The target was 5-deoxy-glucuronate isomerase from Caldivirga, or possibly one domain of it. Its binding site combined exposed strands with neighbouring loops rich in aromatic and other nonpolar residues, and a 93-residue minibinder met this surface mainly through four strands of its own.

Target sequence: MHVRYRDYHKVDDEWVRVFEDGYFRLSSIATSRRVVSTANAADGEALLFALRGSMRVNGVSMGSFDVAYLPRGMSVSVELEPNTIAYLAESWAEGGGEFYVKRREAVRPVVSGVPPYERRVYTMIGEGDSAYSFLMGYTEGATGNWTSYPPHRHDGKPEAYIFYGIDPGFAVQLVLSEDEEEAYVVHDFDVVLIRRGYHPNVASTINSVNYAWVIAAPRGQRTLSVNMHPLYSNLPMGQTHLRLRG

Starting binder sequence: SHLDELQINFIPTDNGGYMFNLLIVFKKESEAGKKEAYEIVKQVYKDFYGDEDLEDAETLEDVVKELKKKPNALYVAAPPDDSMFVVVDIFKN

All structures and binding outcomes described here were computed rather than measured. Each mutant was made from, and compared with, the best design so far, called the working design.

## Mutant 1: positions 23 and 77

Leu23 to Arg and Ala77 to Met made predicted affinity fall sharply. Leu23, on binder strand 2, had packed against target Val202, while Ala77 on strand 3 only grazed target Glu181 and Ala183. The mutant could not be placed reliably on the target. Burying a charge against valine was a plausible cause, but the substitutions were not separated.

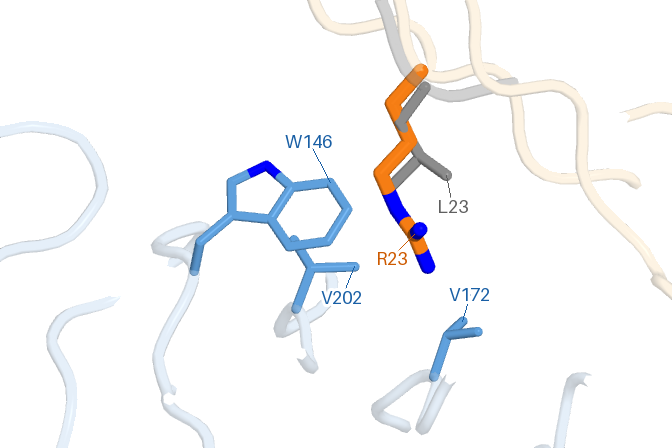
Leu23 to Arg overlaid on the earlier pose, with the old side chain gray, the new one orange, and target Trp146, Val172 and Val202 blue. Each close-up shows one of several predicted models, with close polar atoms joined by dashes; the description keeps to bonds found in a majority of the models.

## Mutant 2: positions 12, 15 and 89

With Pro12 to Val, Asn15 to Thr and Asp89 to Pro, predicted affinity fell. Binder position 12 stayed peripheral, and Thr15 touched target Asn234 more lightly than asparagine had. On strand 4, Asp89 had hydrogen-bonded to target Tyr149 and Tyr232, whereas proline made no lasting contact. Since proline also lacks the backbone NH used in strand pairing, it was the likeliest suspect.

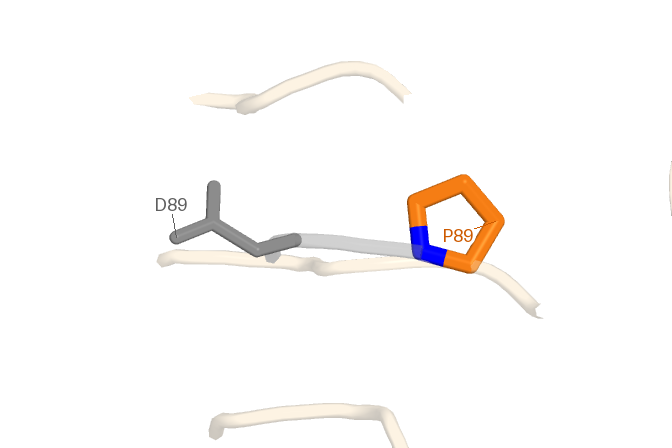
Asp89 to Pro, with the old binder overlaid on the new pose.

## Mutant 3: position 11

Changing Ile11 to His caused a large fall in predicted affinity. This strand 1 isoleucine had nestled against target Pro116, Leu235 and Pro236. Histidine gave no dependable model of the complex, probably because its polar ring suited that greasy patch poorly.

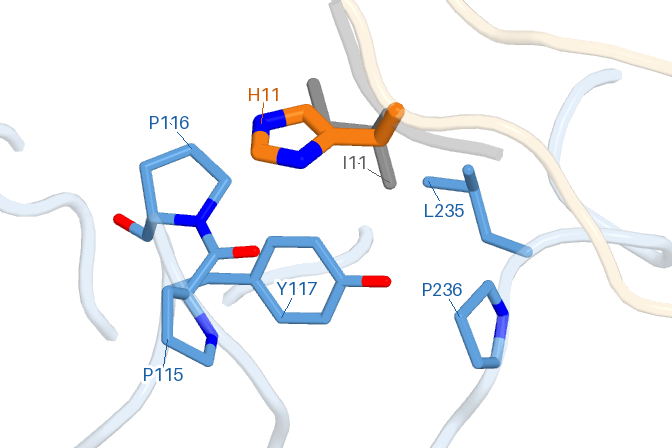
Ile11 to His on the earlier pose, near target Pro116, Tyr117, Leu235 and Pro236.

## Mutant 4: positions 5 and 75

Glu5 to Arg was paired with Tyr75 to Asp, and predicted affinity fell steeply. Glu5 on strand 1 had lain against target Phe170, Ser204 and Thr205, hydrogen-bonding to the threonine's backbone and side chain. Tyr75 on strand 3 had rested on target Leu176. Arginine cannot replace a carboxylate as an acceptor, and aspartate is a poor partner for leucine, so either could have hurt. No reliable pose emerged to settle it.

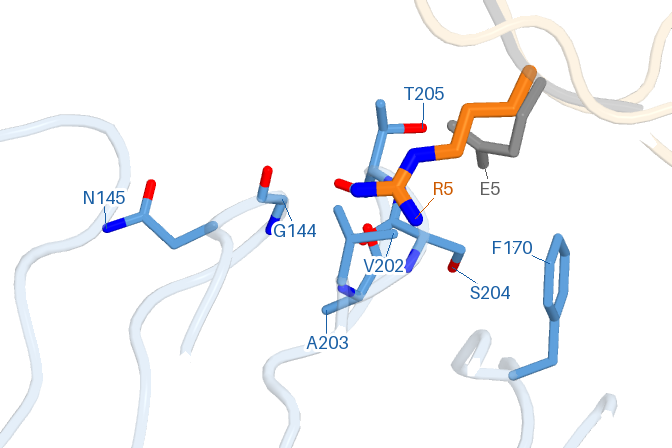
Glu5 to Arg on the earlier pose, near target Phe170, Ser204 and Thr205.

## Mutant 5: positions 75 and 81

Tyr75 to Arg with Asp81 to Tyr sent predicted affinity far down. The first put a charge where the binder had met target Leu176, and the second removed a loop carboxylate that had formed salt bridges with target Arg4 and Arg6. Both were plausible liabilities, though the mutant's placement was too uncertain to show new contacts.

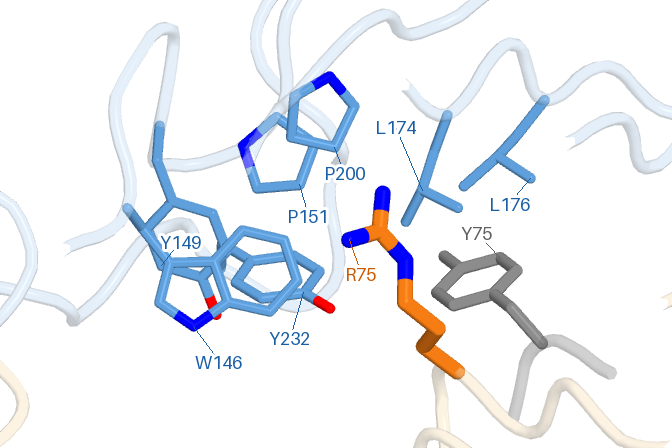
Tyr75 to Arg on the earlier pose, near target Tyr149, Leu174, Leu176 and Tyr232.

## Mutant 6: position 21

After Asn21 to Arg, predicted affinity fell by a wide margin. The strand 2 asparagine had hydrogen-bonded to target Trp146. Arginine instead lay against Trp146 and Tyr149 and bonded to the tyrosine. Elsewhere, binder Gln7 lost its hydrogen bond to the target's Ala203 backbone, and binder Glu5 and Phe85 lost packing on target Phe170 and Ala183, respectively. The longer side chain apparently made local contacts at the expense of the overall fit.

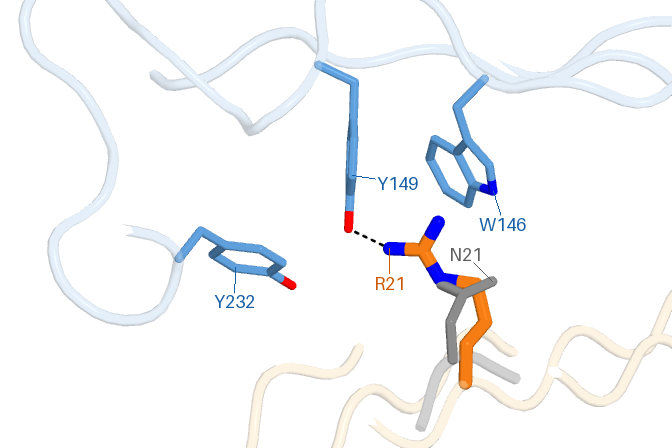
Asn21 to Arg beside target Trp146, Tyr149 and Tyr232.

## Mutant 7: positions 15, 77 and 80

Asn15 to Arg, Ala77 to Leu and Pro80 to Ser were combined, and predicted affinity rose. Arg15 kept the contact with target Asn234, and Leu77 only brushed target Glu181. On strand 3, Pro80 had packed on target Tyr184, whereas serine lay along Ala183, Tyr184 and Val185 and hydrogen-bonded to the backbones of Ala183 and Val185. Binder Leu74, Phe85 and Phe91 also gained packing.

Serine offers a backbone NH and a hydroxyl that proline lacks, which could explain the gain, although it was not tested alone. All three substitutions entered the working design.

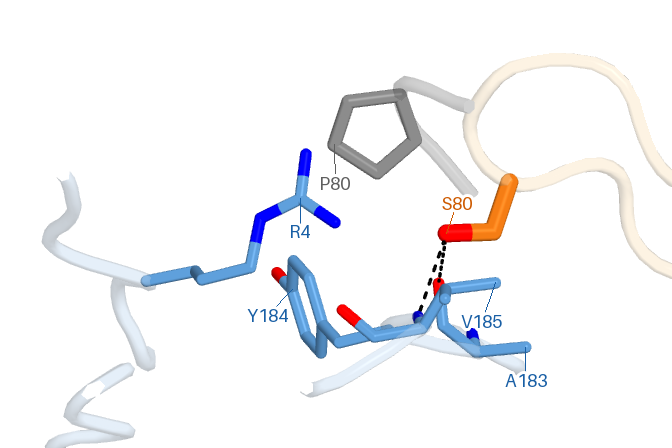
Pro80 to Ser, with the old binder overlaid on the new pose, beside target Ala183, Tyr184 and Val185.

## Mutant 8: position 19

Met19 to Tyr produced a steep fall in predicted affinity. On strand 2, methionine had fitted among target Tyr149, Tyr232 and Leu235. Tyrosine added a hydrogen bond to the target's Leu231 backbone but lost the Tyr149 contact, and binder Phe91 came off target Leu235. The rigid ring was probably too bulky for this space.

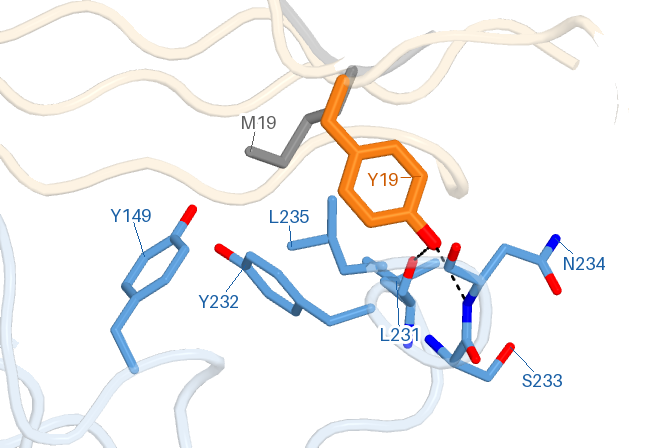
Met19 to Tyr among target Tyr149, Leu231, Tyr232 and Leu235.

## Mutant 9: positions 19, 80 and 91

This mutant carried Met19 to Gln, Ser80 to Thr and Phe91 to Tyr, and its predicted affinity fell sharply. Gln19 hydrogen-bonded to target Tyr149, and Tyr91 on strand 4 to the target's Leu231 backbone, but both stopped packing on target Tyr232. Thr80 kept serine's packing without its hydrogen bonds to the target backbone. The new polar contacts seemingly could not repay those losses, though no single substitution could be blamed.

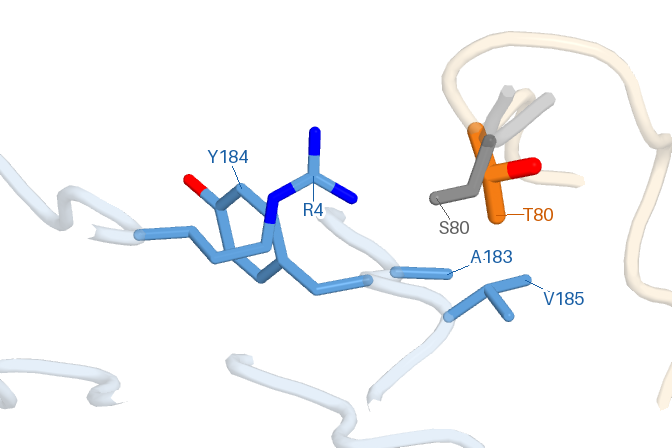
Ser80 to Thr beside target Ala183, Tyr184 and Val185.

## Mutant 10: position 81

With Asp81 to Pro alone, predicted affinity fell. The salt bridges to target Arg4 and Arg6 disappeared, and proline found no steady contact in their place. Neighbouring Ser80 lost its bond to target Ala183, and binder Val25 and Val76 lost packing, suggesting a cost from both the missing charge and a constrained loop.

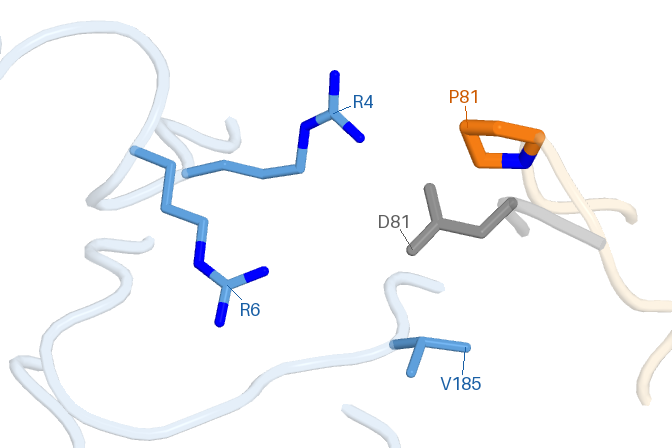
Asp81 to Pro near target Arg4, Arg6 and Val185.

## Mutant 11: position 89

Lengthening Asp89 to Glu lowered predicted affinity. Glutamate kept the hydrogen bonds to target Tyr149 and Tyr232, but binder Met19, Asn21 and Phe85 lost their respective interactions with target Tyr149, Trp146 and Phe170. The extra methylene may have preserved the bonds only by displacing the surrounding interface.

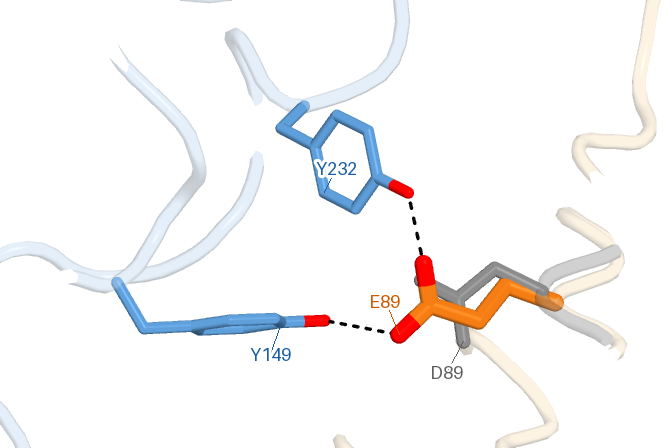
Asp89 to Glu beside target Tyr149 and Tyr232.

## Mutant 12: positions 15 and 75

Arg15 to Asn, a reversion, came with Tyr75 to Val, and predicted affinity rose. Either residue at binder position 15 packed on target Asn234. Tyr75 by now only skimmed target Glu181, as did the valine. Lys68 on binder helix 2 gained a salt bridge to Glu181, while the binder's Asn21 hydrogen bond and some Val76 and Phe91 packing were lost.

Valine's preference for strands may have helped, but the contacts gave no clear explanation. Both substitutions were carried forward.

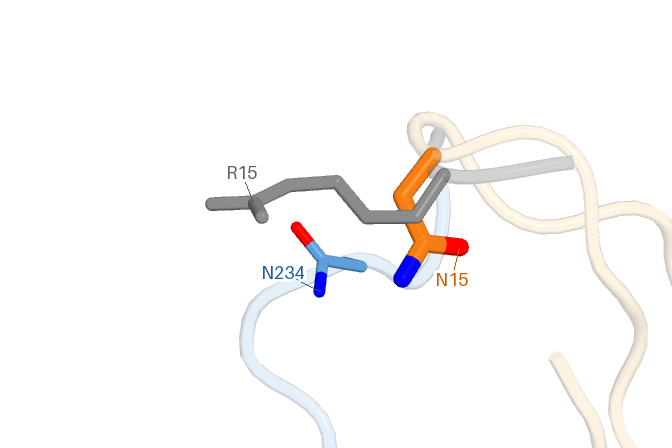
Arg15 to Asn beside target Asn234.

## Mutant 13: position 77

Trimming Leu77 to Ala left predicted affinity about the same. Leucine had hardly reached target Glu181, and alanine bonded to that residue through its own backbone, so the side chain seemed to matter little. The working design kept leucine.

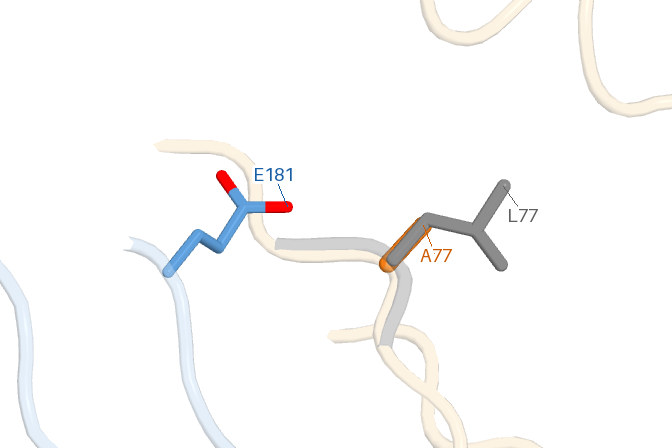
Leu77 to Ala beside target Glu181.

## Mutant 14: positions 5, 11 and 89

When Glu5 to Leu, Ile11 to Val and Asp89 to Glu were made together, predicted affinity fell. Leu5 retained glutamate's packing but not its hydrogen bonds to target Thr205. The smaller Val11 held target Pro116 and Leu235 while losing Tyr117 and Pro236. Glu89 still bonded to both target tyrosines, but it had already been unfavorable alone, so the cost of the other two remained uncertain.

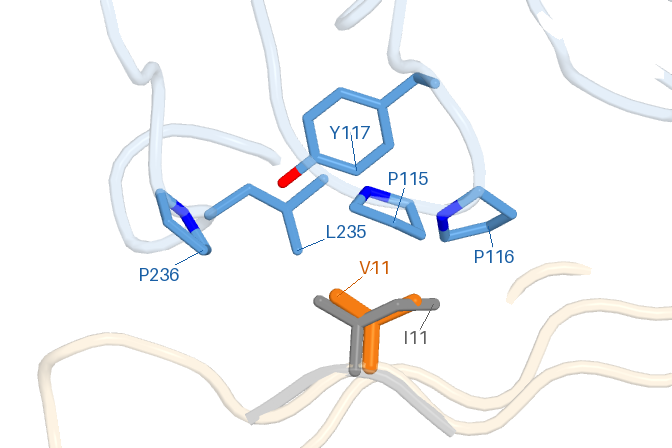
Ile11 to Val near target Pro116, Tyr117, Leu235 and Pro236.

## Mutant 15: position 85

Phe85 to Val brought a rise in predicted affinity. On strand 4, phenylalanine had contacted target Phe170, Val172 and Val185, whereas valine sat against Val172 and Ala183. Binder Asn21 regained its hydrogen bond to target Trp146 and packed against the ring, although Ile11 and Ser80 on the binder each lost some packing. A smaller, strand-favoring residue perhaps let the sheet settle better. Val85 joined the working design.

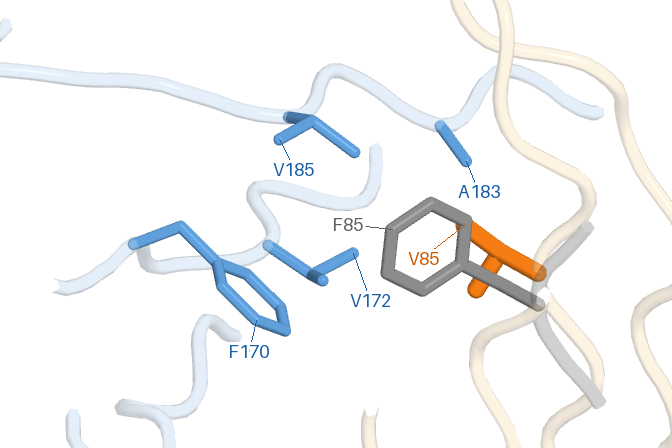
Phe85 to Val among target Phe170, Val172, Ala183 and Val185.

## Mutant 16: positions 74 and 89

Leu74 to Tyr plus Asp89 to Tyr made predicted affinity fall heavily. Leu74 on strand 3 had touched target Leu176, His229 and Tyr232, and tyrosine kept only Leu176. Tyr89 packed against target Trp146, Tyr149 and Tyr232 but lacked aspartate's hydrogen bonds. Binder Asn21 and Leu77 lost their hydrogen bonds too, consistent with crowding by one or both new rings.

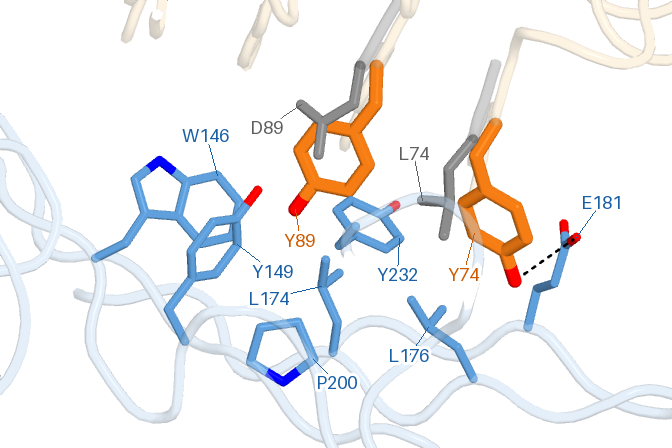
Leu74 to Tyr and Asp89 to Tyr near target Trp146, Tyr149, Leu176 and Tyr232.

## Mutant 17: positions 77 and 91

With Leu77 to Asn and Phe91 to Arg, predicted affinity held roughly steady. Asn77 preserved the backbone hydrogen bond that leucine was by then making to target Glu181. Arg91 gave up target Tyr232 but still lay against Leu231, bonding to its backbone and to target Ser233. These gains and losses may have balanced. Neither substitution was kept.

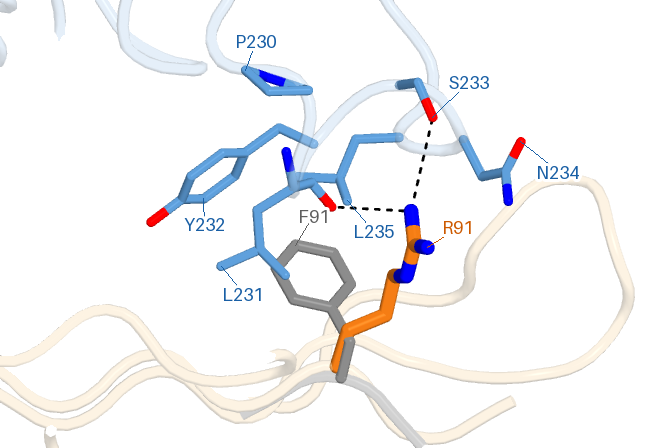
Phe91 to Arg beside target Leu231, Tyr232 and Ser233.

## Mutant 18: position 19

Met19 to Leu made no appreciable difference to predicted affinity. Leucine lost target Tyr149 but stayed against Tyr232 and Leu235, suggesting that a nonpolar side chain of similar size was sufficient. Methionine remained in the working design.

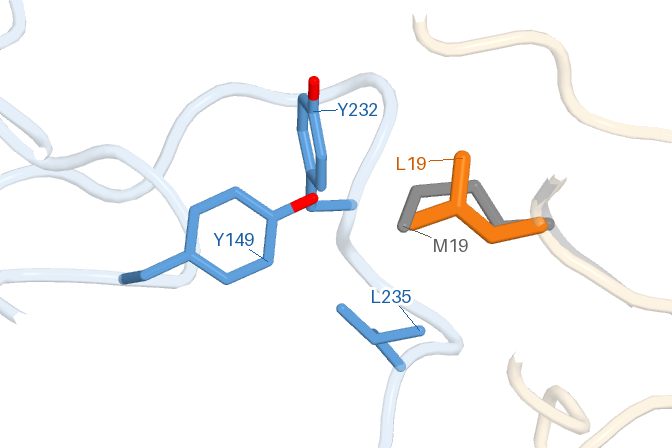
Met19 to Leu among target Tyr149, Tyr232 and Leu235.

## What the predictions favored

The best design overall was mutant 15, with predicted affinity far above that of the start. It differed from the start by Tyr75 to Val, Ala77 to Leu, Pro80 to Ser and Phe85 to Val, and its interface was modelled with confidence.

Final binder sequence: SHLDELQINFIPTDNGGYMFNLLIVFKKESEAGKKEAYEIVKQVYKDFYGDEDLEDAETLEDVVKELKKKPNALVVLAPSDDSMVVVVDIFKN

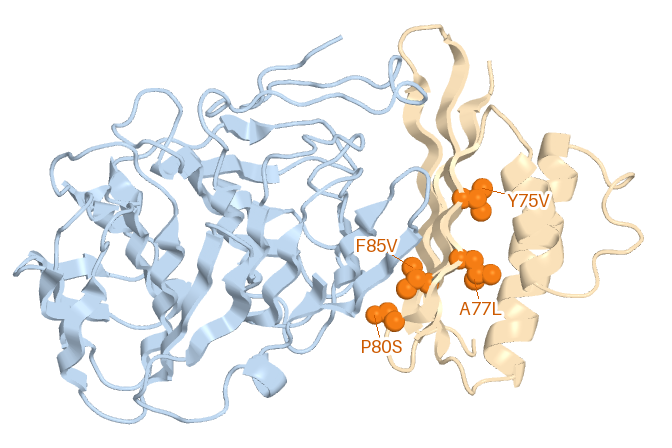
The whole final complex, with the target pale blue, the binder pale orange and side chains that differ from the start as orange spheres.

The predictions favored modestly sized nonpolar side chains across the binder's sheet: Ile11 against target Pro116 and Leu235, Met or Leu at 19 against target Tyr232 and Leu235, and Val85 against target Val172. Leu23 on target Val202 and Leu74 on target Leu176 fitted that pattern, though they were changed only in combinations.

The favored polar residues were Asn21 at target Trp146, Asp81 at target Arg4, and Asp89 at target Tyr149 and Tyr232. With less direct support, so were Glu5 and Ser80, which bonded to the target backbone. Binder position 77 tolerated Ala, Leu or Asn, and 91 accepted Arg alongside Asn77.

The predictions argued against extra bulk or length at binder positions 19, 21, 85 and 89, histidine at 11, proline at 81 and probably at 80 and 89, and possibly charge at 23 or 75. An added hydrogen bond was not enough to raise predicted affinity when its side chain disturbed the packing elsewhere.